# Designing a minibinder against a gamma-glutamylcyclotransferase family protein

The binder covers a surface built mostly from loops on its target, a gamma-glutamylcyclotransferase family protein from an Opitutae bacterium. Phenylalanine, leucine and methionine side chains lie there among polar and charged groups.

Target sequence: MTEDKYPAKVFVYGTLKRGGSNHDVMVRAGGKFLCEAKSVELRKLIVTHLPFLCDGHAPNGYQVEGEIFEIPDEHGLDKIDTLEGNGSFYQRRLDYFIELDAPNEHTAWVYYIIREMDGEPRKSF

Starting binder, 69 residues: SPEEYGVTQELLDQVLEIAERFVREGKDFNDALKAADELARKRRLSNNAIIYLFGEQQERVVEAQREAQ

Predicted starting complex, target first:
């Protein structure tokens, strides 16, 4: 495996954020906080007691806010994939994000629910 | 509440029991999701209901895994 795949940027919008209920999983994955960011595209984030991010352009959606972490290696990313049920519950995809406090853009992994969900879009969890 | 998503408490309890059993057996979340998906398919649940159940499973799996460490 090559060094140019890592560190991998992962955008999180829910319980993996700093102060979130599952942030300890991010820490155990070796995740290092990089920045606060929002999606470049309008996305549909549906919030119940948990946040669910839908794929695809959402004209009534928001530039969804969250945090980008850097994951140092495949082992760390596999931990996050397992937590998210990647391939079954969520699907990890690359997308574009812009920092809240600077004009910097990032390409980062983000987890979208596989199934289509209906509900009122929110900007953040 | 599960009722908000058309999910009975009985069904939620069944899904969560599957999650706990699979964690005890050393299986990962994807295995628990497969079992819950089969149960949900039999009930012809809406996508919102299925996503709600999967979210509940995710939380239970993480909690159970923390207890196992």

The binder meets this surface mainly through its second and third helices. All structures and outcomes here are computed predictions, and none has been measured. Each candidate makes one or two substitutions in the parent, the best binder so far, and only an improvement is carried forward.

## 1. What do Ile51 to Ala and Glu56 to Phe do together?

They are predicted to impair binding. In helix 3, Ala51 trades the target's Arg115 for its Phe89, while Phe56 touches the target's His49 without glutamate's hydrogen bond. Either substitution could be responsible.

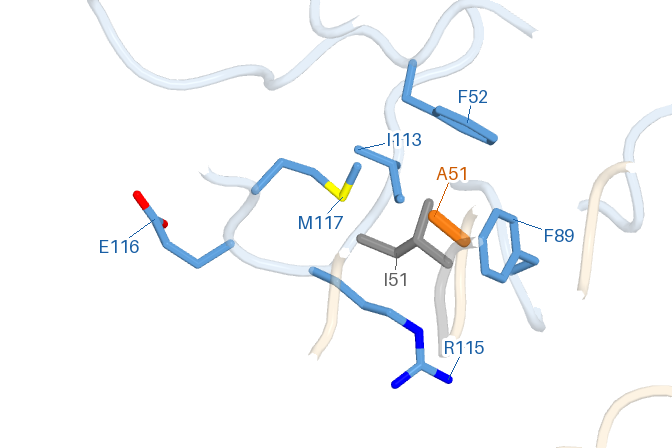
Ile51 to Ala, with the old side chain gray, the new one orange, and target residues including Phe52, Arg115 and Met117 blue. Each close-up shows one of several predicted models, with close polar atoms joined by dashes; the text counts only contacts that most of the models share.

## 2. How does Glu56 to Phe fare alone?

It is predicted to impair binding. Phe56 still touches the target's His49, now hydrogen bonding through its backbone, but binder Glu59 loses its bond to target Asn22. In this parent, the ring may not repay the disturbed polar contacts.

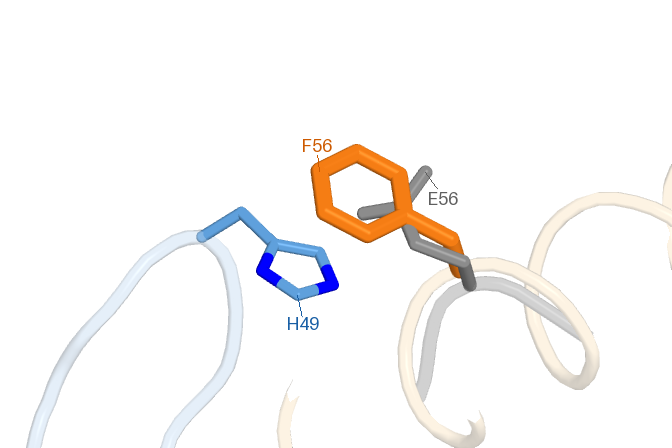
Glu56 to Phe beside the target's His49.

## 3. What follows from Val62 to Phe?

A large impairment of binding is predicted. Val62, in helix 3, rests against the target's Leu83; with phenylalanine, the binder cannot be placed reliably. The ring may be too bulky.

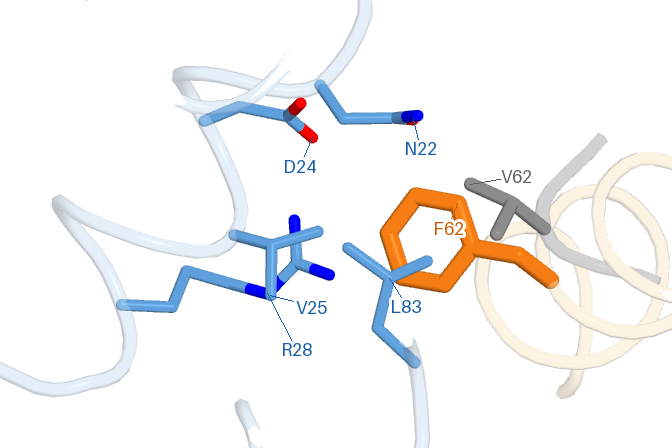
Val62 to Phe near the target's Asn22, Val25 and Leu83.

## 4. What about Asn30 to Lys with Glu56 to Phe?

The pair is predicted to impair binding. In helix 2, Asn30 touches target Gly85 and hydrogen bonds to Ser88, whereas lysine bonds to the target's Asn86 backbone. Phe56 loses the bond to target His49 and is already unfavorable alone, so lysine's share is unclear.

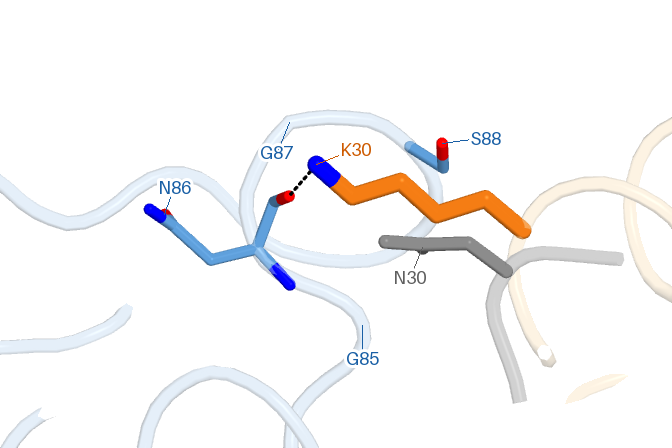
Asn30 to Lys beside the target's Gly85, Asn86 and Ser88.

## 5. How do Ile50 to Ala and Phe54 to Trp fare?

They are predicted to impair binding greatly. In the parent's helix 3, Ile50 meets target Arg115 and Phe54 meets target Phe89. No dependable complex emerges, so lost packing and added bulk cannot be told apart.

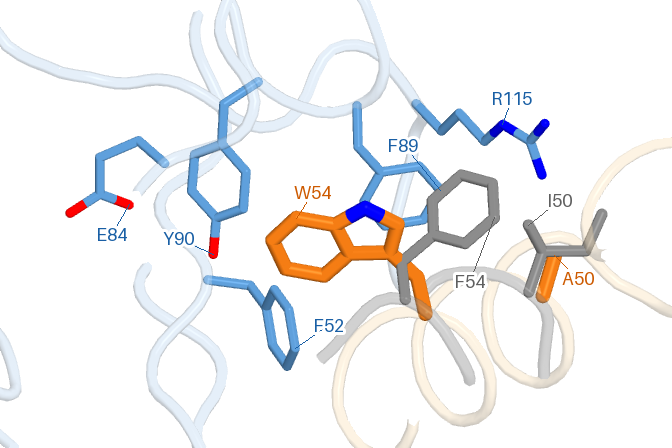
Ile50 to Ala and Phe54 to Trp near the target's Phe89 and Arg115.

## 6. What does Ile51 to Ala do by itself?

Predicted binding is greatly impaired. Isoleucine lies against the target's Phe52, Arg115 and Met117; alanine gains Phe89 but loses Arg115, and probably underfills the space. The contacts do not clearly explain why candidate 1 suffers less.

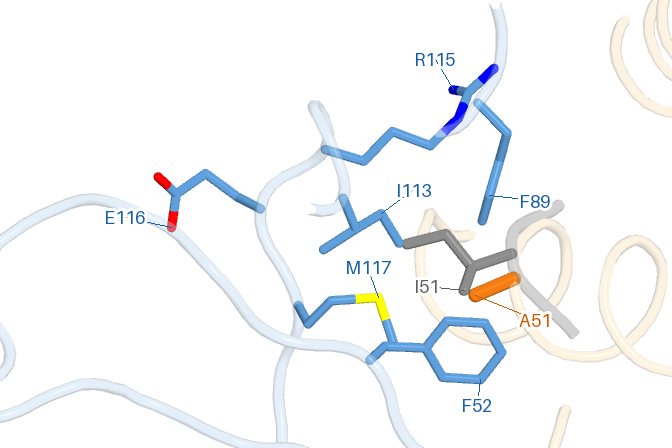
Ile51 to Ala among the target's Phe52, Phe89, Arg115 and Met117.

## 7. What is the effect of Leu33 to Gln?

It is predicted to impair binding severely. Leu33, in helix 2, covers the target's Ser88 and Phe89, and the candidate's position is uncertain. A polar amide plausibly suits that aromatic surface less well than leucine.

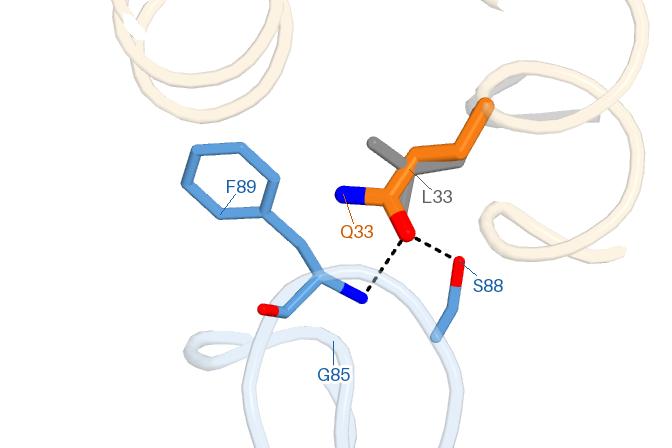
Leu33 to Gln beside the target's Ser88 and Phe89.

## 8. What if Ile51 to Ala accompanies Phe54 to Gln?

Binding is predicted to be greatly impaired. Both substitutions remove hydrophobic surface, which faces the target's Phe52 and Phe89 respectively, and no convincing arrangement results. Ala51 is very costly alone, leaving glutamine's effect unknown.

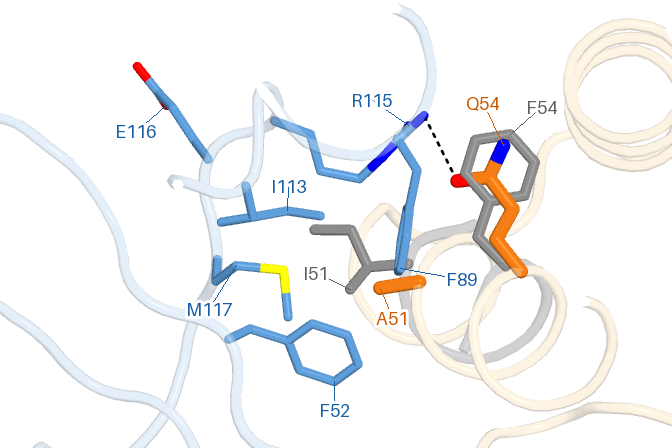
Ile51 to Ala and Phe54 to Gln near the target's Phe52 and Phe89.

## 9. How do Tyr5 to Phe and Gln65 to Leu fare?

They are predicted to impair binding sharply. Loop residue Tyr5 touches target Thr48, while Gln65 in helix 3 has no lasting target contact. These sparse contacts do not explain why the complex becomes uncertain.

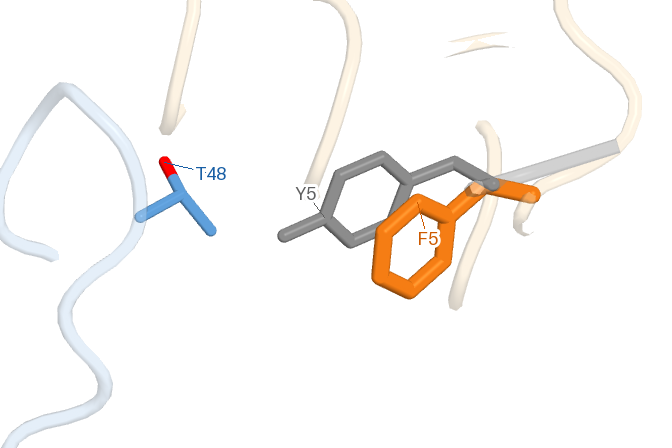
Tyr5 to Phe, overlaid on the parent's pose, beside the target's Thr48.

## 10. What does Val62 to Asn do?

It is predicted to impair binding greatly. A polar amide replaces the group touching target Leu83, and no reliable placement is found. Taken with the phenylalanine result, this suggests a preference for something both small and nonpolar.

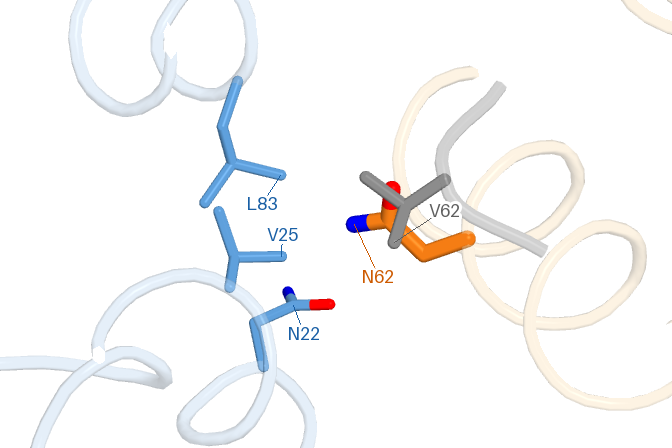
Val62 to Asn near the target's Asn22, Val25 and Leu83.

## 11. What follows from Glu59 to Asp?

Predicted binding is severely impaired. Glu59, in helix 3, hydrogen bonds to target Asn22 and lies against target Leu50. The new contacts are unresolved, but aspartate keeps the charge, so shorter reach is a likely cause.

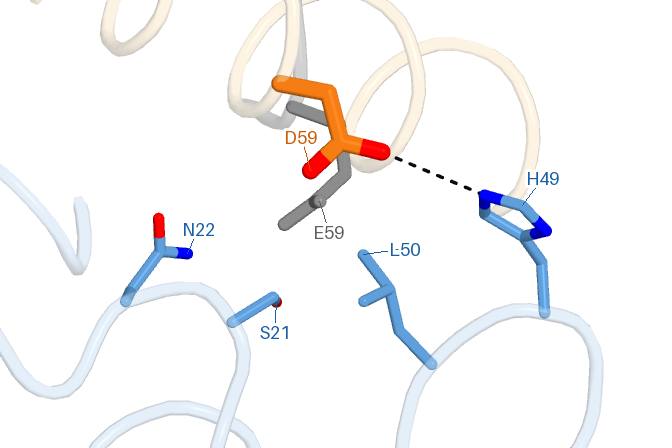
Glu59 to Asp near the target's Asn22 and Leu50.

## 12. How does Asn47 to Gln fare?

It is predicted to impair binding greatly. Asn47, in helix 3, touches the target's Arg115 and hydrogen bonds to its Glu116 backbone. The candidate finds no clear seat, perhaps because the extra methylene misplaces the amide.

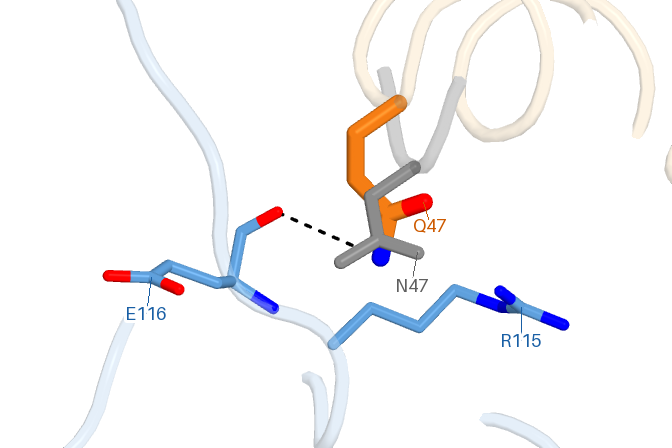
Asn47 to Gln beside the target's Arg115 and Glu116.

## 13. What about Phe29 to Gly with Asn47 to Lys?

A large impairment of binding is predicted. Glycine removes a helix 2 ring that covers the target's Glu84, Gly85 and Phe89, while lysine replaces the amide bonded to target Glu116. No trustworthy complex remains, and either substitution could be the cause.

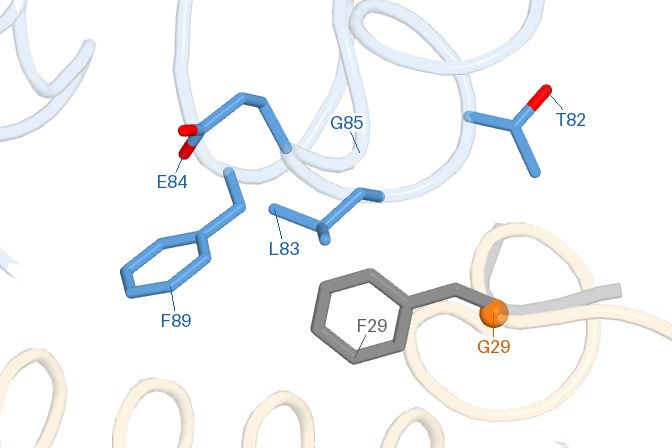
Phe29 to Gly, overlaid on the parent's pose, near the target's Glu84, Gly85 and Phe89.

## 14. What do Ile51 to Met and Glu56 to Asn do?

Together they are predicted to impair binding. Met51 keeps isoleucine's partners and adds the target's Phe89 and Ile113, while Asn56 retains the bond to target His49. Binder Asn48 loses its packing against target Asp118, but the contacts offer no clear explanation.

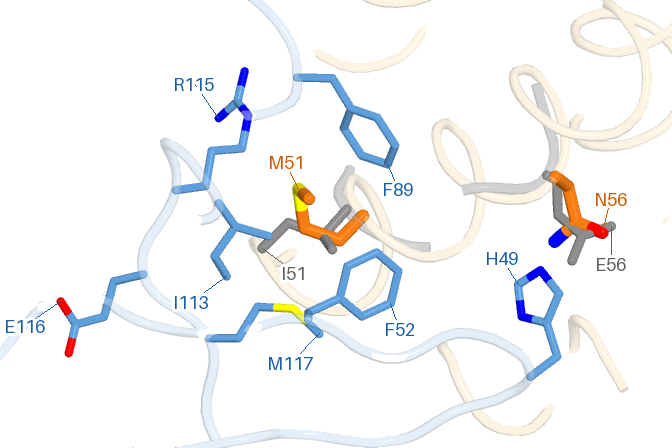
Ile51 to Met and Glu56 to Asn near the target's His49, Phe52 and Ile113.

## 15. How do Glu56 to Ile and Gln58 to Asn fare?

They are predicted to impair binding severely, leaving the binder's placement unresolved. Isoleucine's side chain cannot hydrogen bond to target His49. Gln58, in helix 3, bonds to the target's Glu84 and Leu83 backbone, which asparagine may struggle to reach. Neither effect is isolated.

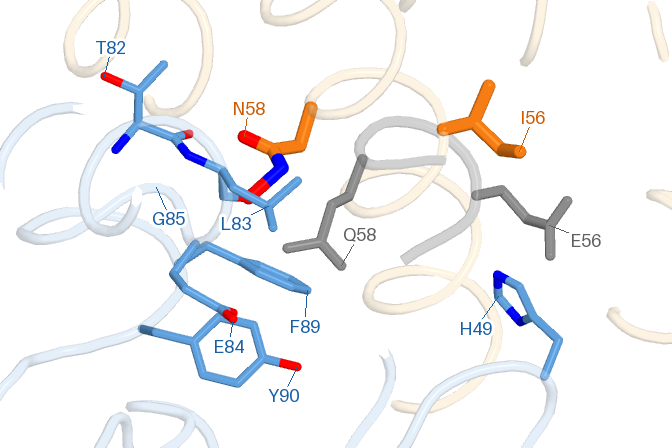
Glu56 to Ile and Gln58 to Asn near the target's His49, Leu83 and Glu84.

## 16. What is the effect of Asn30 to Glu?

Binding is predicted to be greatly impaired. Asparagine hydrogen bonds to target Ser88, while glutamate yields no dependable structure. A longer, charged side chain may fit this target loop poorly, which is also consistent with the lysine candidate.

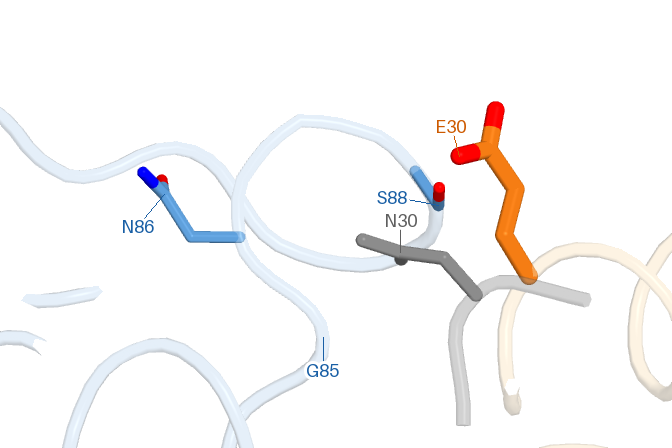
Asn30 to Glu beside the target's Gly85, Asn86 and Ser88.

## 17. What about Val7 to Phe with Glu59 to Gln?

The pair is predicted to improve binding, and this candidate becomes the parent. Loop position 7 has no steady hold on the target before or after. Gln59 stays against target Leu50 but loses the bond to target Asn22, and binder Tyr5 leaves target Thr48.

These losses do not explain the gain. Removing a charge beside leucine while keeping the length might help, as might an effect of Phe7 within the binder, but neither is tested alone.

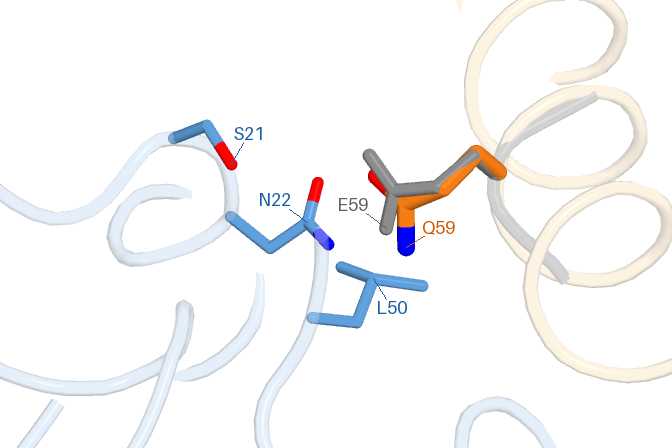
Glu59 to Gln near the target's Ser21, Asn22 and Leu50.

## 18. What does Glu56 to Phe do in this parent?

Here it is predicted to improve binding, and it joins Phe7 and Gln59 in the new parent. The ring touches target His49 without glutamate's hydrogen bond. Binder Tyr52 gains a backbone bond to that histidine and contact with target Thr48, and binder Ile51 reaches target Ile113. Meanwhile, binder Asn47 loses a bond to target Arg115, and binder Val62 leaves target Leu83.

The same substitution is unfavorable in candidate 2, where it costs Glu59 its bond to target Asn22. This parent has no such bond to lose, which may account for the reversal.

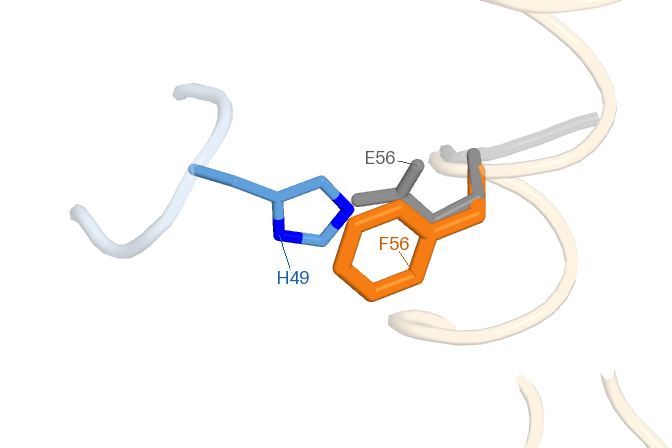
Glu56 to Phe beside the target's His49.

## 19. How does Phe29 to Trp fare?

It is predicted to impair binding. Tryptophan keeps phenylalanine's target partners, Glu84, Gly85 and Phe89, but binder Asn30 loses its packing against Gly85 and binder Leu33 leaves Phe89. The larger ring may displace its helix 2 neighbors.

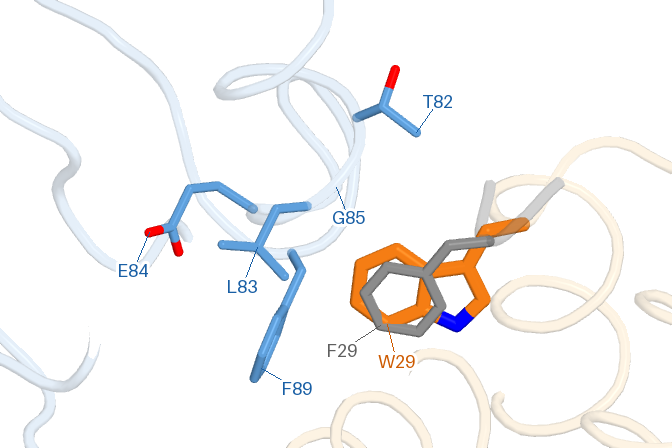
Phe29 to Trp near the target's Glu84, Gly85 and Phe89.

## What this target wants from a binder

The best design is candidate 18, carrying Val7 to Phe, Glu56 to Phe and Glu59 to Gln. Its predicted binding is greatly improved over the start, and its interface is modelled with confidence.

Final sequence: SPEEYGFTQELLDQVLEIAERFVREGKDFNDALKAADELARKRRLSNNAIIYLFGFQQQRVVEAQREAQ

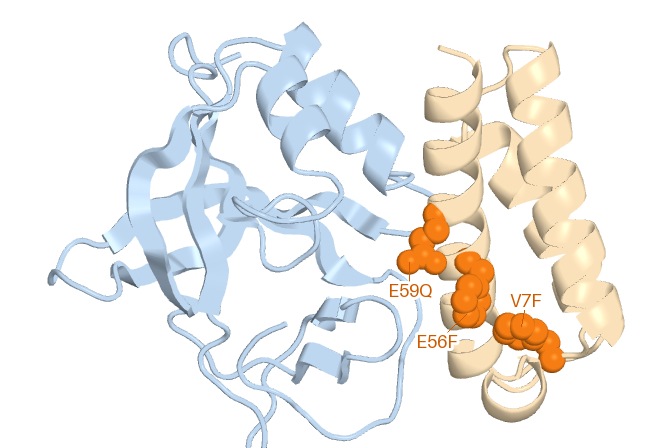
The final complex, with the target pale blue, the binder pale orange and the substituted side chains as orange spheres.

The predictions favor a hydrophobic center, with binder Phe29, Leu33 and Phe54 around the target's Phe89, and binder Ile51 and Tyr52 against the target's Phe52 and Met117. Fit appears to matter: avoid enlarging position 29 to tryptophan, making 33 polar or shrinking 51 to alanine.

Around that center, they favor short amides at binder positions 30 and 47, facing the target's Ser88 and Glu116 backbone. The best design also keeps binder Gln58 bonded to the target's Leu83 backbone, and salt bridges from binder Asp37 and Arg66 to target Arg115 and Asp24, though none of these is tested alone.

Binder position 59 fares best as glutamine, seen only alongside Phe7, and poorly as the shorter aspartate. Position 62 favors valine over phenylalanine or asparagine, even though its target contact is absent from the final model. Phenylalanine at 56, against the target's His49, is favored only with Phe7 and Gln59 in place.